# Substitutions in a minibinder against a RICIN domain-containing protein

The target was a RICIN domain-containing protein from an unclassified Kitasatospora.

Target sequence: MRITQKAVATLVAAASLTGGAVLNCGTASAAVPVTASLQVQSDFNNLDEYLGGEVWTRDPNLTYQVWTLTPLGNGTFTIKGTHYGKCLAAAGPGKAVTQQNCDATNLAQRWIVEPSVDATAIASVKYLDYVLQANGQDQRVTTELSVGSQNQQWTAYEK

Starting binder sequence: MLDVEKLEGYESVVRDDDDGEVRLRVRVRLVDGRLKIHVEISTDDPEILKQPPNFLSDEVLEVIEEALDLGYIVSINSVSTRR

Computed backbone of the complex, before any changes:
Amino acid sequence: MRITQKAVATLVAAASLTGGAVLNCGTASAAVPVTASLQVQSDFNNLDEYLGGEVWTRDPNLTYQVWTLTPLGNGTFTIKGTHYGKCLAAAGPGKAVTQQNCDATNLAQRWIVEPSVDATAIASVKYLDYVLQANGQDQRVTTELSVGSQNQQWTAYEK
Amino acid sequence: MLDVEKLEGYESVVRDDDDGEVRLRVRVRLVDGRLKIHVEISTDDPEILKQPPNFLSDEVLEVIEEALDLGYIVSINSVSTRR
């Protein structure tokens, strides 16, 4: 039984709580939204709000590449593009992610991300073990099984 | 052959006499005929964020010159972040 693994996963989801004070997490600070670009480590391109509800990686610019990461109070976030005002949504294992009208009840629009951690995965809440993956410049971003590759590692740069 | 391994993970710290510490982290990738150089500028000094220091060390410039001689396109991007 992997009780230690479950406890570690809970602590990671609870944003690096000190050891035994899960109750203190709820009162120590209110999590605030972070507005950031999301850069992938494989080629330094940014997550991009593309036309038609598509999501790409493209050369850095700030017009279509600034996202609001809003905490949901349980260690997860919505990720909303500041240009089109739509939320990043997983479409299933191996499928291209999309921009959708924001819906707080839709688990496909909930993501696990640590915005203050350099080079972290952005994991789907709905499709466990699947993470955002860049597939090269000007290609659609997908959710893929987490393997720790550079094209699955993202850095949030506050804007 | 362009050797970018010497720049992977390169970091430097720059100080101003009256300002705080500025950390520069340089990362490089060779992607589709491009040498992509990413410079992360970390400081909590708002004046440095407006006018970041020169981040091109002699080592970085040497790699850029070699890439240009070999016909690569060189793309440099910098981002500023608060510590």

All structures and outcomes described here were computed, and none was measured in an experiment.

## The binder's second and third strands

The first variant carried K36N, on the binder's third strand. K36 formed a salt bridge with target D59 and hydrogen bonds to target N45 and the backbone of D43. Binding was predicted to fall. The variant could not be placed on the target with confidence. Asparagine is short and neutral, so it probably lacked both the reach and the charge needed to engage D59.

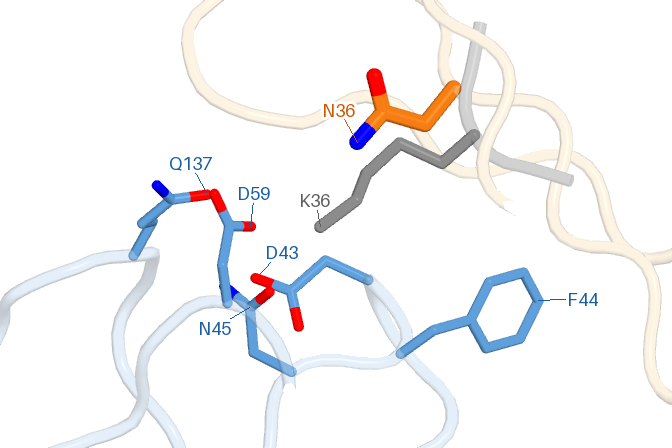
K36N beside target D43, F44, N45, D59 and Q137, with the old side chain in gray, the new one in orange and the target's residues in blue. The close-ups each come from a single predicted structure, whose polar contacts are dashed; a bond that most other predictions lack is treated as absent in the text.

R29Y replaced an arginine on the second strand that lay against target S42 and F44 and hydrogen-bonded to Q150 and the backbone of Q41. Predicted recognition of the target deteriorated. Again no reliable pose emerged. A rigid aromatic ring may have been a poor substitute for a long, flexible side chain ending in several hydrogen-bond donors.

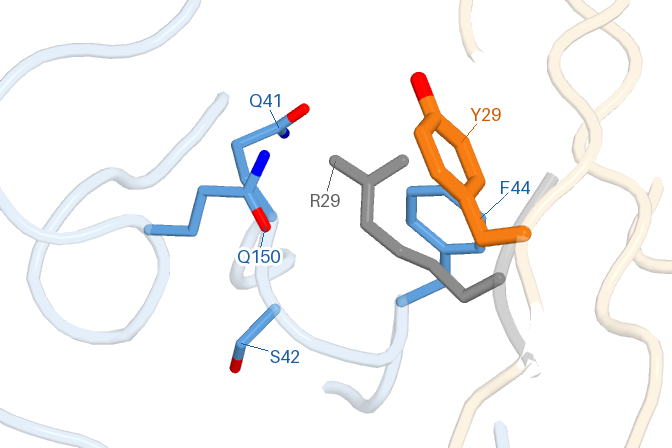
R29Y with target Q41, S42, F44 and Q150.

## The fourth strand and the binder's periphery

S80N altered a fourth-strand serine that had no stable contact with the target. The predicted change in binding was an increase, and this variant became the running best. N80 made no lasting contact either, but the binder adopted a different pose. The benefit was presumably indirect, since the contacts at this position did not explain it.

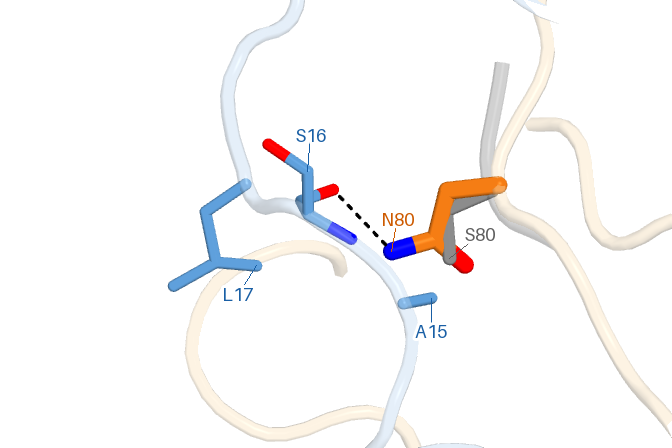
S80N near target A15, S16 and L17.

D58E lengthened an acidic side chain in the binder's second helix, where D58 only grazed target Q5. The variant was expected to bind on par with the running best and was not kept. The pose shifted, and E58 found no steady partner. The marginal contact with Q5 seemed to count for little.

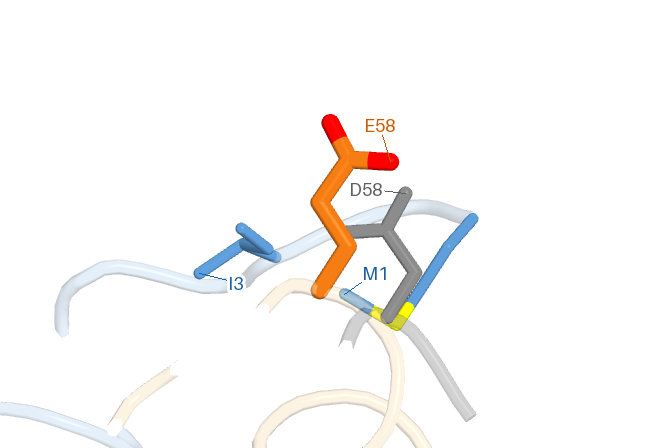
D58E near target M1 and I3.

L56I changed a binder loop residue that rested against target L11. Binding was predicted to hold, and the running best stayed as it was. The pose shifted and I56 had no persistent contact, which suggested that this hydrophobic pairing was dispensable.

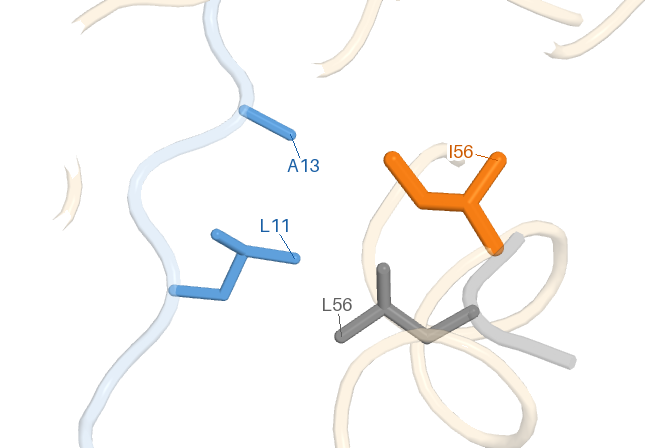
L56I near target L11 and A13.

## Around target F44 and Y157

H38R lay on the third strand, where the histidine hydrogen-bonded to target Q39 and packed against Q39, F44 and Y157. Predicted recognition improved greatly, and the substitution joined S80N in the running best. In a different pose, R38 hydrogen-bonded to target Q39, Q41 and Y157 while still lying against F44. Arginine probably suited this mixed surface because its long stem can rest on an aromatic ring while its guanidinium group reaches several polar partners.

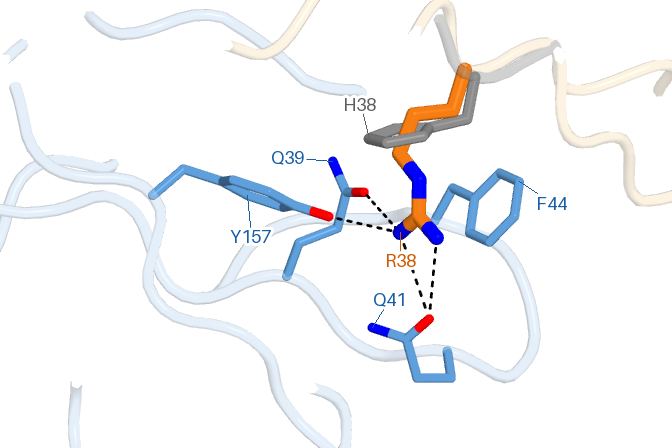
H38R among target Q39, Q41, F44 and Y157.

V79L enlarged a fourth-strand residue that packed against target Y157. The computed result was a large decrease in binding. No dependable pose was found. Valine is compact and its β-branched shape favors strands, so leucine may have crowded the tyrosine or supported the strand less well.

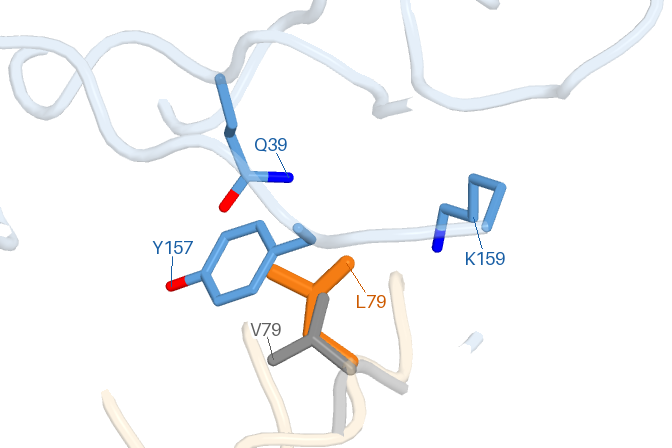
V79L beside target Q39, Y157 and K159.

## The first helix and the central strands

L49K introduced a charge into the binder's first helix, at a position with no regular target contact. The variant was expected to bind more weakly than the running best. K49 also stayed clear of the target, although the pose shifted and binder V31 gained packing against target D43. These contacts did not account for the loss; removing a leucine may have unsettled the binder's own packing.

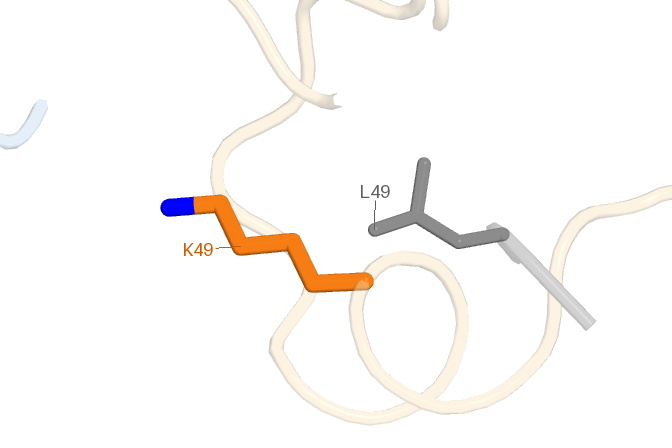
L49K, with no target residue close enough to be drawn.

K36Y replaced the third-strand lysine, which in the running best paired with target D59 and hydrogen-bonded to N45, Q137 and the backbone of D43. Binding was predicted to fall sharply. Y36 packed against D43 and kept a hydrogen bond to Q137, but the salt bridge and the bonds to N45 and D43 disappeared. In the shifted pose, binder R38 gained packing on target Y157, and the backbone of binder I76 bonded to target N61. These additions evidently did not compensate. As with asparagine, the missing positive charge was a likely cause.

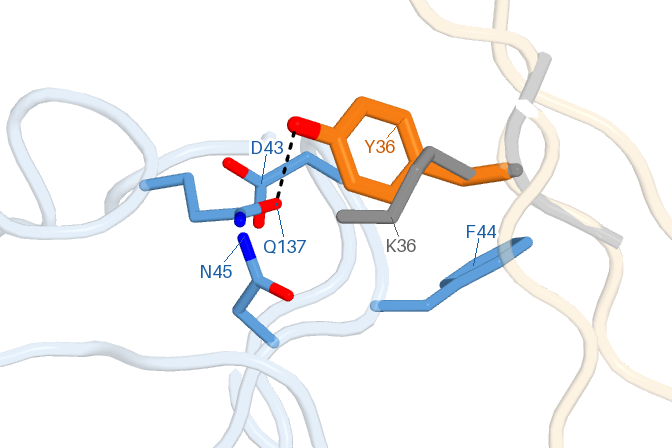
K36Y beside target D43, F44, N45 and Q137.

S78A removed a hydroxyl from a fourth-strand residue that had no consistent contact with the target. Predicted recognition improved, and the running best now carried S80N, H38R and S78A. A78 made no steady contact itself, but the pose shifted so that binder V31 packed against target D43 and binder R38 against target Y157. The alanine may have helped the sheet settle onto the target, although both contacts had also appeared separately in variants that fared worse.

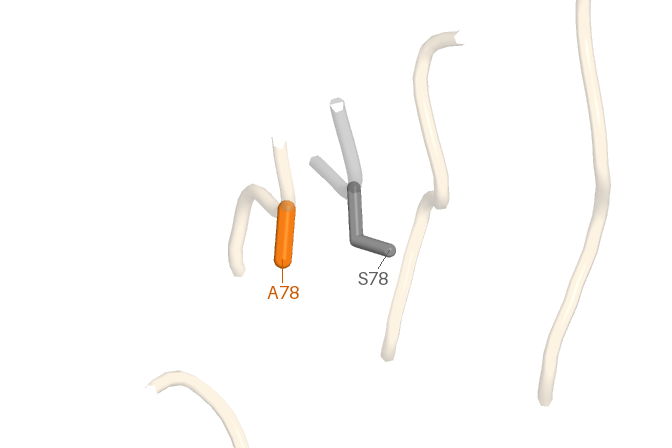
S78A, with no target residue near enough to be shown.

V79L was then tested in this new background, where the valine still lay against target Y157. The predicted change was once more a large decrease. This time the binder took a different pose, with L79 against target D118, T155 and Y157. Touching more residues did not mean fitting better, and the larger side chain had probably displaced the binder from a more favorable position.

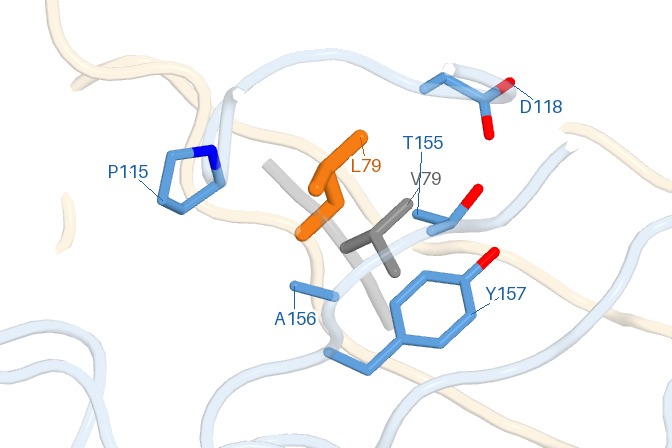
V79L among target P115, D118, T155, A156 and Y157.

R29K exchanged one basic residue for another on the second strand. R29 hydrogen-bonded to the backbone of target Q41 and lay across S42, D43 and F44. The variant was expected to bind less well than the running best. In a shifted pose, K29 kept most of these contacts and bonded to target Q150, but no longer packed against D43. Taken with R29Y, this suggested that the site favored arginine's combination of reach and a broad, flat guanidinium group, and that charge alone was insufficient.

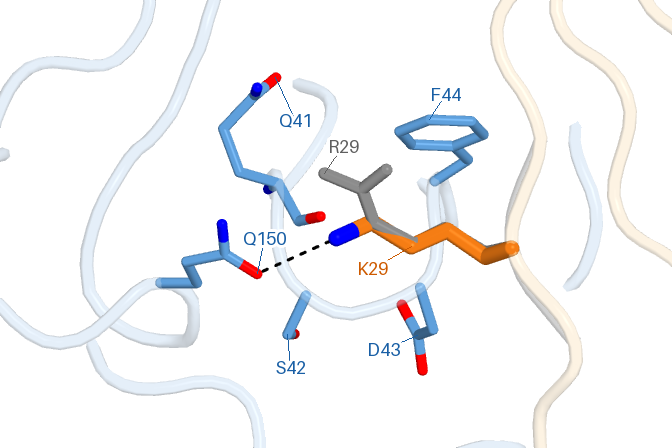
R29K with target Q41, S42, D43, F44 and Q150.

S42A changed the binder's own S42, a third-strand residue without a stable target contact. Predicted binding held about level, and the substitution was not carried forward. A42 likewise made no steady contact, so the hydroxyl appeared to matter little.

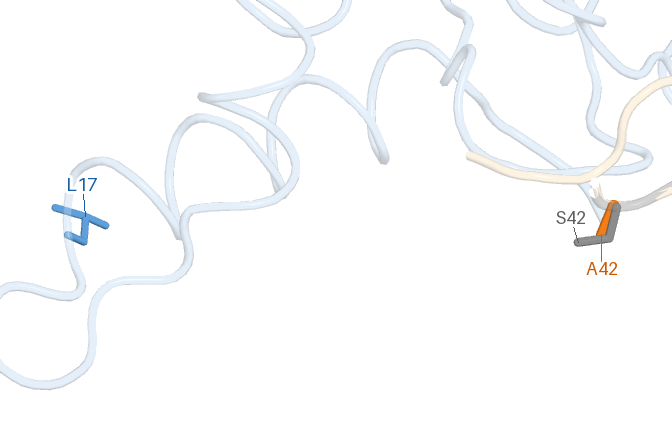
Binder S42A near target L17.

V79Y put an aromatic ring in place of the valine that packed on target Y157. Predicted recognition deteriorated severely. Y79 still lay against Y157 and added a hydrogen bond to target Q39, and in the shifted pose binder E40 also packed on and bonded to Y157. However, binder R34 lost its packing on target Q137, and binder S75 and N77 lost their hydrogen bonds to target D59 and Q39, respectively. As with leucine, extra bulk seemed to push the binder out of position, at a cost that the local gains did not repay.

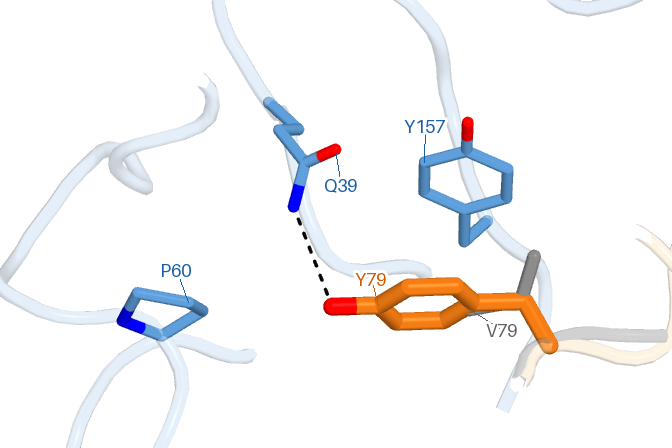
V79Y beside target Q39, P60 and Y157.

K36Y was also made in the background containing S78A, where K36 formed its salt bridge with target D59 and hydrogen bonds to N45 and Q137. The computed effect was a decrease in binding. Y36 again packed on D43 and bonded to Q137, leaving D59 and N45 behind. The pose shifted, bringing binder L61 against target Q5 and binder E65 against target R2 and I3, while binder V31 and R38 lost their packing on target D43 and Y157. Every replacement at position 36 had removed the positive charge and fared worse, which supported a role for the salt bridge.

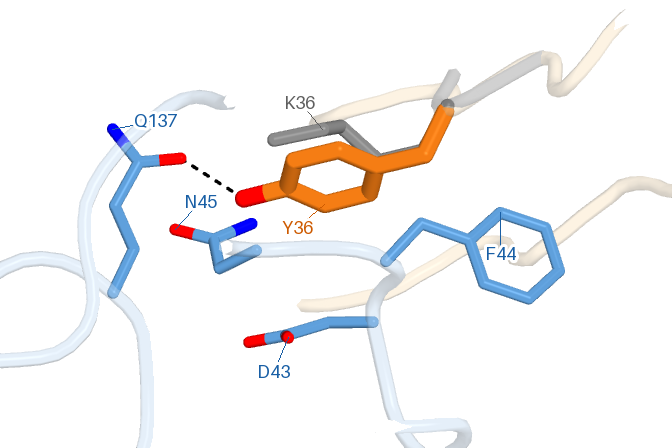
K36Y in the S78A background, with target D43, F44, N45 and Q137.

## The binder's C-terminus

R83L replaced the binder's terminal arginine, which hydrogen-bonded to the backbone of target A156. The variant was expected to bind far more weakly than the running best. The pose was different, and L83 merely brushed target V22. Leucine has no side-chain donor, so the substitution may have released a polar anchor that held this end of the binder in place.

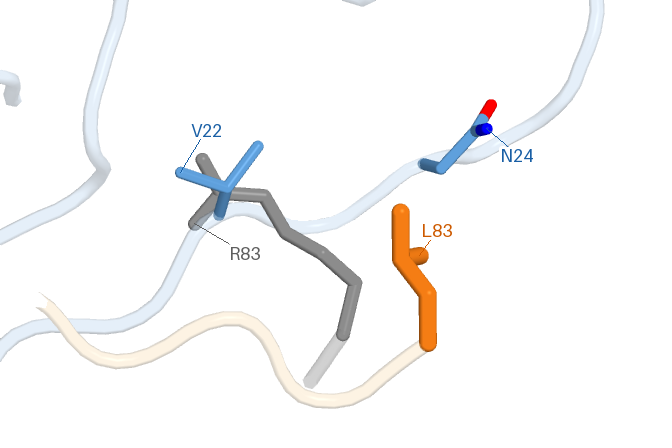
R83L near target V22 and N24.

## What the target favors

The best design overall combined H38R, S78A and S80N. It was predicted to bind far better than the starting design, and its interface was modelled with confidence.

Final binder sequence: MLDVEKLEGYESVVRDDDDGEVRLRVRVRLVDGRLKIRVEISTDDPEILKQPPNFLSDEVLEVIEEALDLGYIVSINAVNTRR

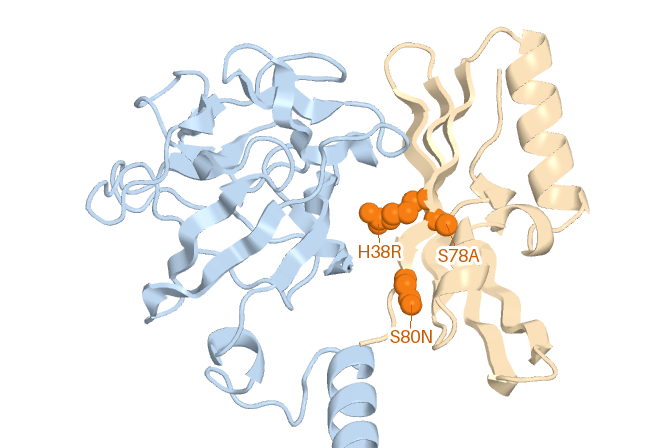
The whole final complex, with the target in pale blue, the binder in pale orange and the side chains that differ from the start as orange spheres.

The predictions favored a binder sheet presenting long, basic side chains to the target's polar and aromatic surface. Arginine at binder position 38 bonded to target Q39, Q41 and Y157 and packed on F44 and Y157. Arginine at 29 covered target S42 to F44 and reached the Q41 backbone, while lysine at 36 paired with target D59 and bonded to N45 and Q137. Position 79 favored a compact valine against target Y157, and position 83 an arginine near the target A156 backbone.

Binder S75, I76 and N77 added hydrogen bonds around target D59, N61 and Q39, and binder R27, V31, R34 and R82 added packing, although none of these positions was varied. Alanine at 78 and asparagine at 80 appeared to help indirectly, whereas the conservative changes at binder positions 42, 56 and 58 made little difference.

The predictions argued against removing the charge at 36, replacing the arginine at 29 or 83, enlarging the side chain at 79, or putting lysine in place of the binder's L49. New contacts alone were a poor guide, and designs fared best when the basic anchors and the close fit against target Y157 were preserved together.